# Editing a minibinder against PilT

The target is twitching motility protein PilT from Desulfovibrionales.

Target sequence: MPALIRLHHDLAALLRRPHEHGSVVYPVDREASLKDAVEALGVPHTEVDKLLVNGREADFATRLAEGQTIDVHPPSPPLDPTQPHPLRPPLMRLAFLADANVGKLASLLRLLGLNTAYAGEAADREVAARAAREGRVLLTRDRRLLRRSAVLHGRLLRANEPRAQLAEILTLYGLSGPFRTFSRCLRCNAPLVPVAKDEILPRLLPKTRRYFDTFHRCPSCDRVYWPGSHHDGMLRMLADMGLGGA

Starting binder: NDELEKELLAALYPMYIVLMIFYGDGDDDDEESKEIKKEYEEIKNEFSKDDSDFEKIKKKLEKFQKKVLQ

Folding the sequences together gives this model.
């Protein structure tokens, strides 16, 4: 007698093979955990918020058995990864690690003041280990990366376009304005620090010197920012991109 | 005409940020990215001149913003 695995909401769209209503008759022909079964169907464990076996809460280590009905639920926004959770330990704070395939998303998150490291060209094993070590939600479009056991918190981005990816993250984690725009370097993720206008005069256009007095710089790459004088223009630009919430 | 000048300056910086996010900041950028950045630099350079025609620059910048933000 097999088990019945029901994938709820958007998890059904992740199935490797189409199944009616996200329900899969799954063979119980060897020792397998719920994690093994769910991931074999194409759903990374990071995308699961609740597991039920015959209506009772279970964890990923629960063994699959004949005659079970298993319900697999995605998170219901807002998701707070800093709260105690039955499937994974909590994070100390909400921070992200962006995989190479979502680099523009990393910059957009940083623009809004969200702590987002970028993995660059690092190997998948190193990316997964870094996400765990630094307590970051791993953001990627790669299912294989998210199936690694070292990855406890992650998000498989469904959207392809960076602005839609940002909206997906803001919705999932319940993040709304006002944002701390220009509080982090878009290149380095470092918190920006104030810098006296007199220290950077040669780096400023003459008209910038004339009209603006408040400047910040990245202590890592030395890039200069002056967002306080551009706040309304930046908010309008973000709204035009569909990112509202200033 | 300080008010228009200040308005234009306030618009240029957000456009630079959009370019940095979506079109990169390297020399190995593709041809579209190089052309977009060059157009931005031309508008910035026109604005920097002492005898700038701010209404002309405003129209160029508005057209450029529509191109880049869509």
């Amino acid at each position: 007698m097999p088990a019945l695995i029901r994938l709820h909401h958007d998890l059904a769209a992740l199935l490797r093979r189409p199944h009616e209503h996200g329900s899969v008759v799954y063979p119980v022909d060897r020792e397998a955990s719920l994690k093994d079964a769910v991931e074999a169907l194409g759903v990374p464990h990071t995308e699961v918020d609740k597991l039920l076996v015959n209506g009772r809460e279970a964890d990923f280590a629960t063994r699959l058995a004949e005659g079970q009905t298993i319900d697999v639920h995605p998170p219901s926004p807002p998701l707070d990864p800093t709260q105690p959770h039955p499937l994974r330990p909590p994070l100390m704070r909400l921070a992200f690690l962006a995989d190479a395939n979502v680099g523009k998303l990393a910059s957009l998150l940083r623009l809004l003041g969200l702590n987002t490291a970028y993995a660059g060209e690092a190997a998948d094993r190193e990316v997964a280990a870094r996400a765990a070590r630094e307590g970051r939600v791993l953001l990627t479009r790669d299912r294989r990366l998210l199936r690694r056991s070292a990855v406890l918190h992650g998000r498989l981005l469904r959207a392809n376009e960076p602005r839609a990816q940002l909206a997906e993250i803001l919705t999932l984690y319940g993040l709304s304005g006002p944002f701390r725009t220009f509080s982090r370097c878009l290149r380095c993720n470092a918190p920006l620090v104030p810098v006296a206008k007199d220290e950077i005069l040669p780096r400023l256009l003459p008209k910038t010197r004339r009209y603006f007095d408040t400047f910040h710089r990245c202590p890592s790459c030395d890039r200069v920012y002056w967002p306080g004088s551009h706040h309304d223009g930046m908010l309008r630009m973000l709204a035009d991109m569909g990112l509202g919430g200033a | 005409n300080d008010e228009l000048e200040k308005e234009l300056l306030a618009a240029l910086y957000p456009m630079y940020i959009v370019l940095m996010i979506f079109y990169g900041d390297g020399d190995d950028d593709d041809e579209e990215s190089k052309e977009i950045k060059k157009e931005y630099e031309e508008i910035k350079n026109e604005f920097s001149k002492d005898d700038s025609d701010f209404e002309k620059i405003k129209k160029k910048l508005e057209k450029f913003q529509k191109k880049v933000l869509q």

All structures and outcomes here are computed predictions, not measurements.

## 1. Asp2→Glu/Phe47→Trp/Leu69→Asp

Binder Asp2 pairs with target Arg210 and hydrogen-bonds to target Tyr211, Phe47 rests on target Lys207, and Leu69 grazes target Arg163, Asp240 and Met241. The candidate is predicted to diminish binding and is dropped. It cannot be placed reliably on PilT, so contacts cannot show which edit is responsible.

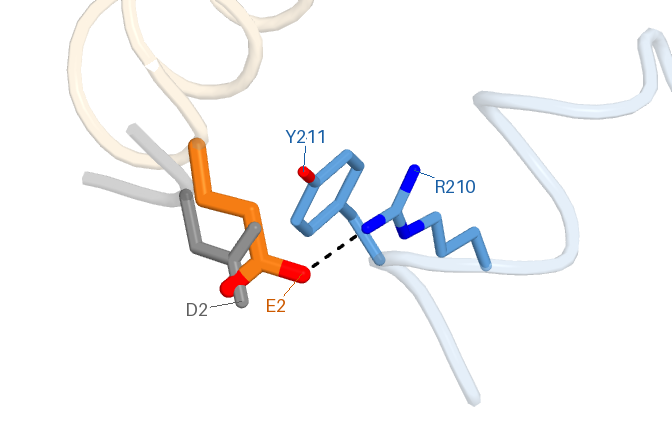
Binder Asp2→Glu, with the old side chain gray, the new one orange, and target Arg210 and Tyr211 blue. In every panel, a dashed line is a polar contact in that particular model; the text counts only contacts that most of the models share.

## 2. Tyr13→Phe

Tyr13, in the binder's first helix, lies against target Phe182, Trp226 and His230. Predicted binding is essentially unchanged, so the baseline stays. Phenylalanine keeps the first two partners and trades His230 for target Tyr225 and Pro227, suggesting that the hydroxyl is dispensable.

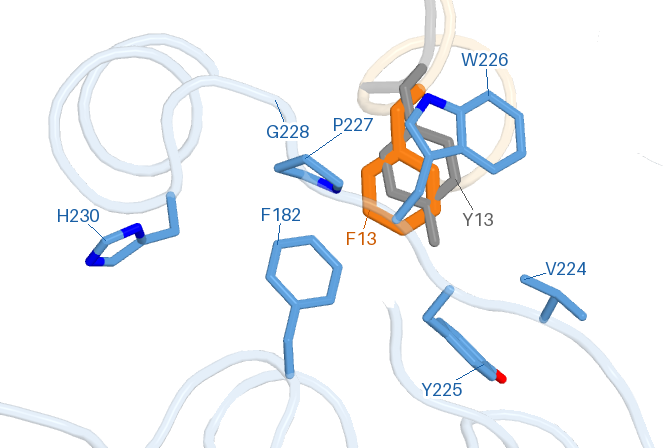
Tyr13→Phe among target Phe182, Tyr225, Trp226, Pro227 and His230.

## 3. Leu9→Ala/Tyr13→Phe

Binder Leu9 touches target Lys207, Tyr211, Phe212 and His230, one turn from Tyr13 and its aromatic partners. The pair is predicted to boost binding and becomes the baseline.

Ala9 keeps only Tyr211, Phe13 sits as in candidate 2, and the backbone of binder Phe47 and Lys49 gains hydrogen bonds to Lys207. Since Phe13 alone is neutral, alanine probably makes the difference, perhaps by giving that lysine room.

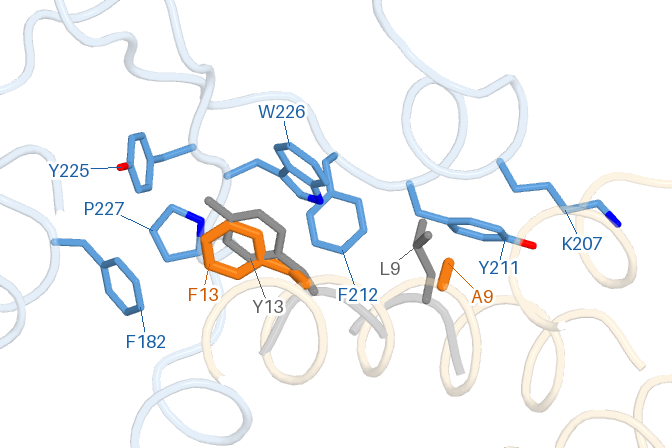
Leu9→Ala/Tyr13→Phe with target Phe182, Lys207, Tyr211 and Trp226.

## 4. Leu69→Gly

Leu69, at the end of the binder's third helix, now leans on target Asp240. Removing its side chain is predicted to boost binding, and the edit is kept. Glycine only grazes target Met241, while binder Pro14 gains target Leu238 and Met241, and binder Met15 also reaches Met241. The first helix may settle better, though that explanation is indirect.

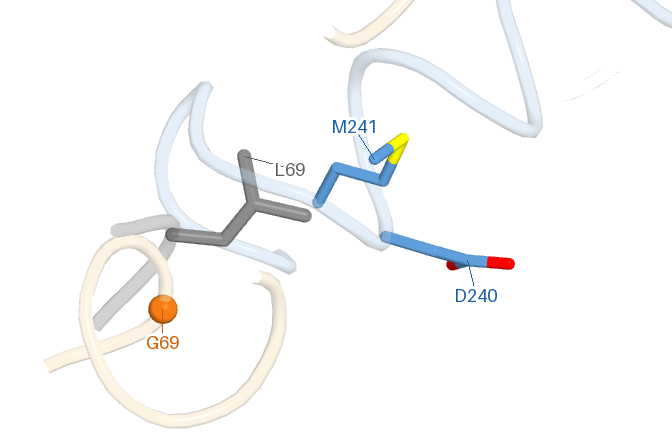
Leu69→Gly beside target Asp240 and Met241.

## 5. Phe13→Met/Met15→Val/Ile21→Phe

Binder Phe13 occupies the aromatic patch around target Trp226, Met15 touches target Met241, and Ile21 meets target Ser107, Leu108 and Leu186. These edits are predicted to diminish binding sharply and are discarded. No dependable bound arrangement emerges. Losing one ring or crowding in another could be harmful, but the effects cannot be separated.

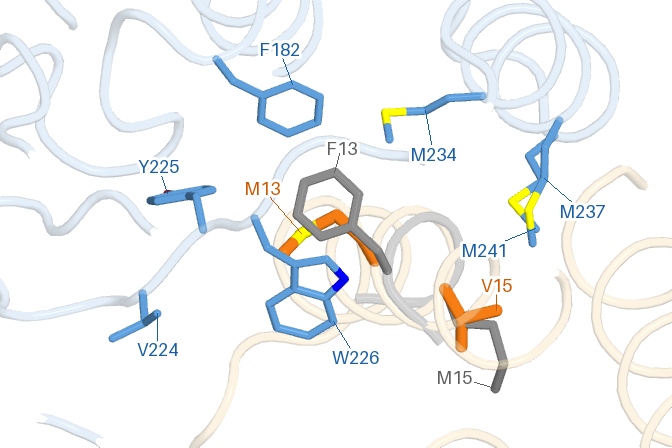
Phe13→Met/Met15→Val near target Phe182, Trp226, Met234 and Met241.

## 6. Met20→Ile/Phe47→Asn

Binder Met20 spans target Leu186, Arg187, Arg223 and Tyr225, while Phe47, in the second helix, covers target Lys207. Modelled binding hardly moves, and the baseline stands. Ile20 retains Leu186 and Arg223, and Asn47 hydrogen-bonds to Lys207 through its backbone, so neither original side chain seems essential.

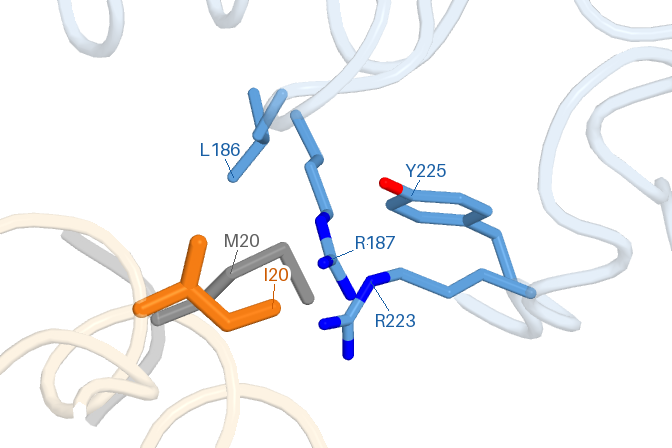
Met20→Ile with target Leu186, Arg187, Arg223 and Tyr225.

## 7. Lys6→Glu/Ala11→Leu/Tyr16→Phe

Along the binder's first helix, Lys6 contacts target Tyr211, Ala11 skims target Met237 and Met241, and Tyr16 lies on target Trp226. The combination is predicted to diminish binding and is set aside. Glu6 and Phe16 keep their partners and Leu11 settles on Met237, but binder Ser52 loses a hydrogen bond to target Lys207. These small shifts do not clearly explain the decline.

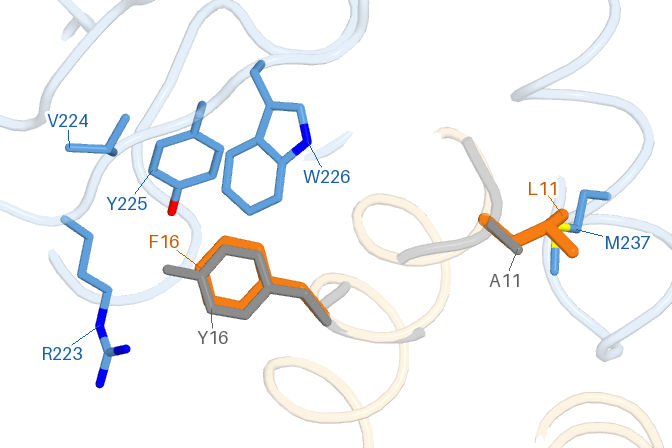
Ala11→Leu/Tyr16→Phe near target Arg223, Trp226 and Met237.

## 8. Asp2→Glu/Ala10→Met/Ser48→Gln

These binder residues only brush PilT: Asp2 at target Tyr211, Ala10 at target Phe212, Met234 and Met237, and Ser48 at target Leu205 and Pro206. Together the edits are predicted to boost binding, and all are carried forward.

Glu2 forms a salt bridge with target Arg210, Met10 lies against Phe212, and Gln48 meets Leu205 while hydrogen-bonding to the backbone of target Lys207. Longer side chains plausibly close gaps, although no single edit can be credited.

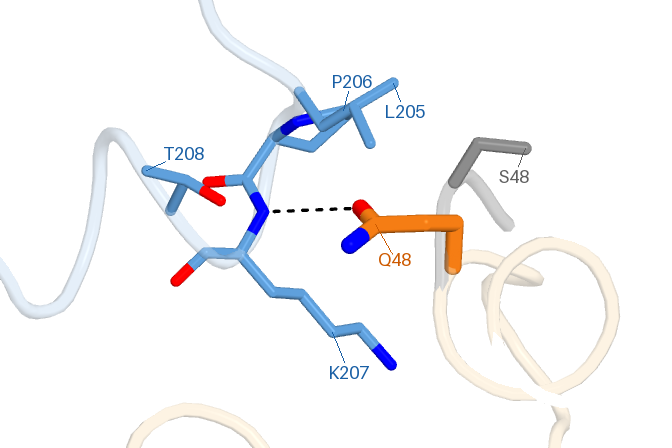
Ser48→Gln beside target Leu205, Pro206, Lys207 and Thr208.

## 9. Glu5→Tyr

Binder Glu5 forms salt bridges with target Lys207 and Arg210 and a hydrogen bond with target Tyr211. This lone edit is predicted to diminish binding greatly, so glutamate stays. Tyrosine still touches Tyr211 but makes none of those polar interactions. A neutral ring apparently cannot replace a carboxylate between two positive charges.

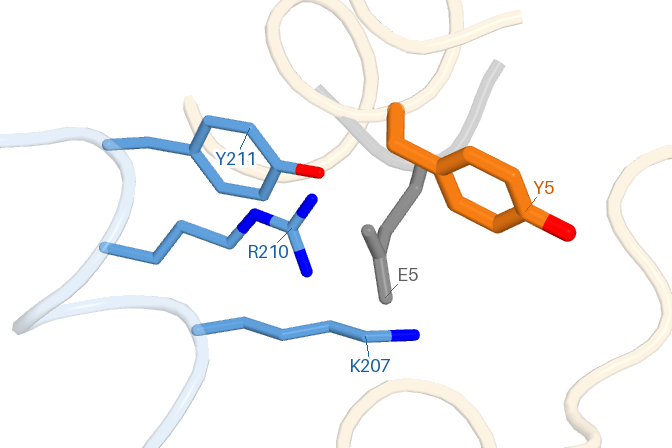
Glu5→Tyr with target Lys207, Arg210 and Tyr211.

## 10. Glu2→Met/Met10→Leu/Phe13→Lys

Binder Glu2 pairs with target Arg210, Met10 touches target Phe212, and Phe13 fills the aromatic patch. The candidate is predicted to diminish binding and is not adopted. Leu10 keeps Phe212, but Met2 loses the salt bridge. Lys13 hydrogen-bonds to the backbone of target Trp226 and Pro227 while giving up target Phe182, Tyr225 and Met234, possibly a poor trade in such a nonpolar site.

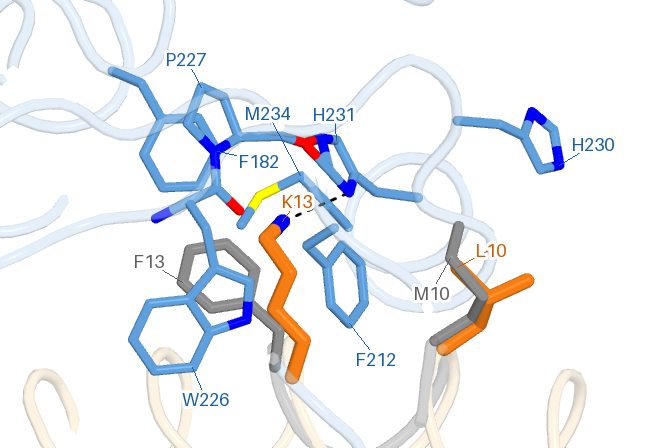
Met10→Leu/Phe13→Lys among target Phe182, Phe212, Trp226 and Pro227.

## 11. Met10→Glu/Gln65→Arg

Binder Met10 sits on target Phe212, and Gln65, in the third helix, on target Met241. Predicted binding stays level, and neither edit is retained. Glu10 still reaches Phe212, presumably through its methylene groups, while Arg65 merely skims target Met237 and Asp240.

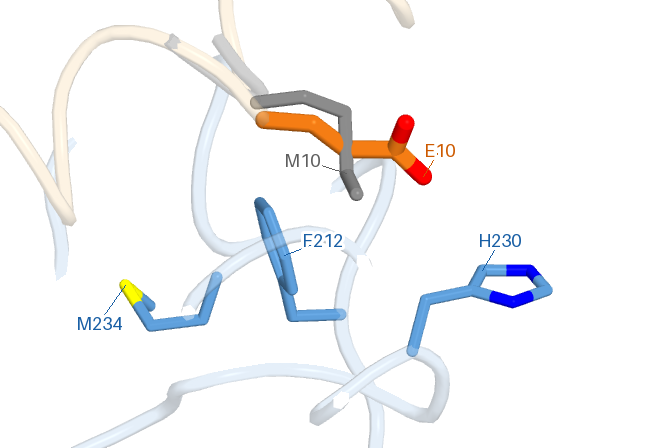
Met10→Glu near target Phe212, His230 and Met234.

## 12. Lys6→Ile/Met10→Trp/Asp25→Thr

Binder Lys6 and Met10 contact target Tyr211 and Phe212 respectively, and the loop residue Asp25 pairs with target Arg187. The set is predicted to diminish binding steeply and is rejected.

Each new residue keeps its neighbor, but the salt bridge disappears, and binder Phe13, Pro14 and Met15 lose target Tyr225, Leu238 and Met241, respectively. Bulky tryptophan may displace the helix, though the other edits could contribute.

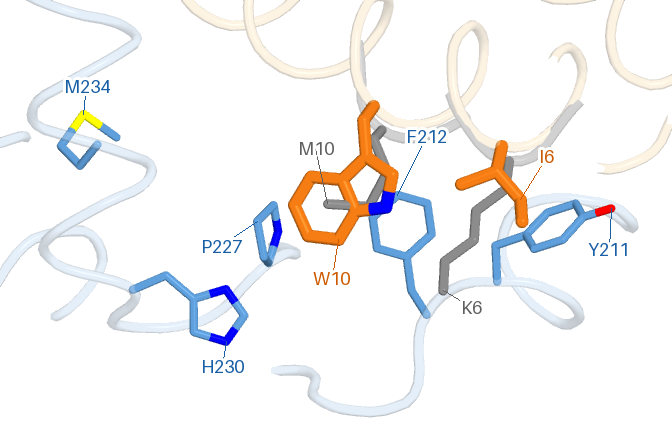
Lys6→Ile/Met10→Trp with target Tyr211, Phe212, His230 and Met234.

## 13. Lys34→Val

Lys34, in the binder's second helix, has no lasting contact with PilT. Binding is predicted to remain much the same, and lysine stays. Valine also makes no consistent contact, which probably explains the indifference.

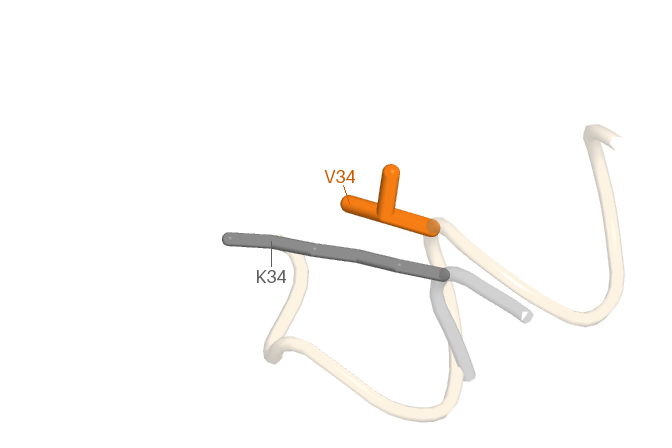
Lys34→Val, with no target residue close enough to draw.

## 14. Gly69→Leu

Binder Gly69 lightly touches target Met241. Restoring leucine leaves predicted binding about equal, so the baseline keeps glycine. Leucine now grazes target Arg163 instead of resting on target Asp240. The benefit in candidate 4 therefore seems to depend on the surrounding design.

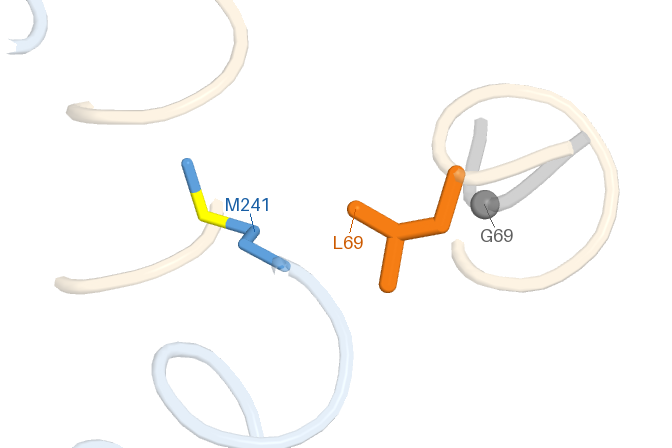
Gly69→Leu beside target Met241.

## 15. Phe13→Tyr/Asp25→Gly

Binder Phe13 holds the aromatic patch, and Asp25 pairs with target Arg187. No appreciable change in binding is predicted, and the baseline remains. Tyr13 stays against target Trp226, Pro227 and Met234 and hydrogen-bonds to the Trp226 backbone. Gly25 forfeits the salt bridge, which suggests that this loss alone does not explain candidate 12.

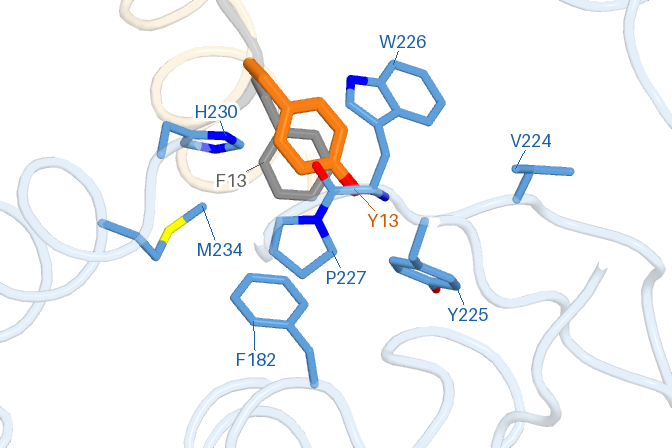
Phe13→Tyr among target Phe182, Trp226, Pro227, His230 and Met234.

## 16. Pro14→Val/Phe54→Leu/Gly69→Leu

Pro14, midway along the binder's first helix, contacts target Met234, Met237 and Leu238. In the third helix, Phe54 brushes target Lys207 and Gly69 brushes target Met241. This candidate is predicted to boost binding and becomes the baseline.

Val14 keeps proline's partners and adds Met241, while binder Met10 gains Met234 and Met237. Leu54 has no stable contact, and Leu69 meets Met241 and makes a backbone hydrogen bond to target Arg163. Valine restores a backbone NH and may let the helix fit better, but its contribution is not isolated.

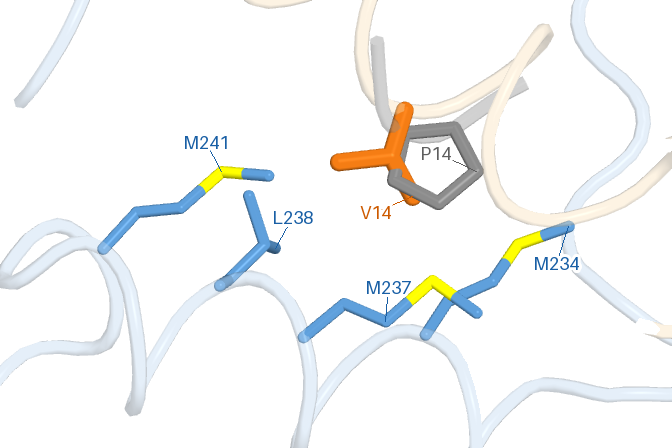
Pro14→Val with target Met234, Met237, Leu238 and Met241.

## 17. Ala11→Arg/Gln65→Arg

Binder Ala11 rests on target Met237 and Gln65 on target Met241. Computed binding is about the same, so neither edit is taken up. The arginines keep those partners, probably using their aliphatic stems while their charges face solvent.

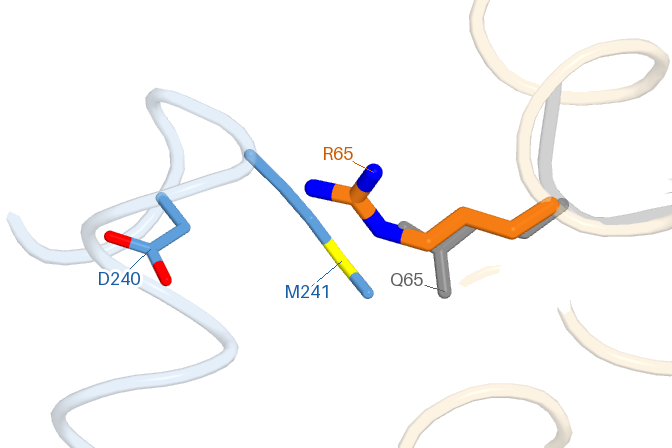
Gln65→Arg beside target Asp240 and Met241.

## The resulting design

Candidate 16 is the best overall. It is predicted to bind far better than the starting design, and its interface is modelled with confidence. Its net edits are Asp2→Glu/Leu9→Ala/Ala10→Met/Tyr13→Phe/Pro14→Val/Ser48→Gln/Phe54→Leu, with position 69 back at leucine.

Final binder: NEELEKELAMALFVMYIVLMIFYGDGDDDDEESKEIKKEYEEIKNEFQKDDSDLEKIKKKLEKFQKKVLQ

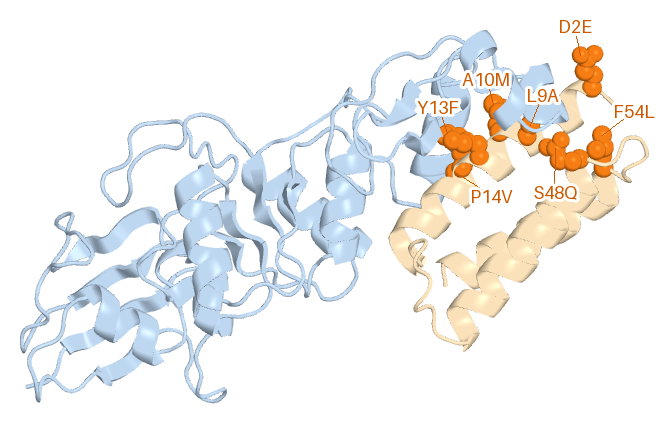
The final complex, with PilT pale blue, the binder pale orange, and side chains that differ from the start as orange spheres.

## What PilT wants from a binder

The predictions favor a first helix with an acidic beginning and a hydrophobic face. The clearest requirement is binder Glu5, between target Lys207 and Arg210, with Glu2 also reaching that arginine. A small alanine is favored over leucine at binder position 9, and Gln48 engages target Leu205 and Lys207 from the second helix.

Along the hydrophobic face, binder position 13 suits phenylalanine or tyrosine against the patch around target Trp226. Binder Met10 and Val14 cover target Phe212 and the methionine-rich helix from Met234 to Met241, though both arrive alongside other edits. Binder Ile17, Ile21 and Phe22 extend the face toward target Leu186, Leu108 and Pro162, but none is tested alone. Binder positions 20, 25, 34, 47 and 65 appear more tolerant.

Above all, the predictions argue against losing the carboxylate at binder position 5. With less certainty, because the edits come in groups, they also disfavor a nonaromatic residue at position 13, tryptophan at 10 and phenylalanine at 21.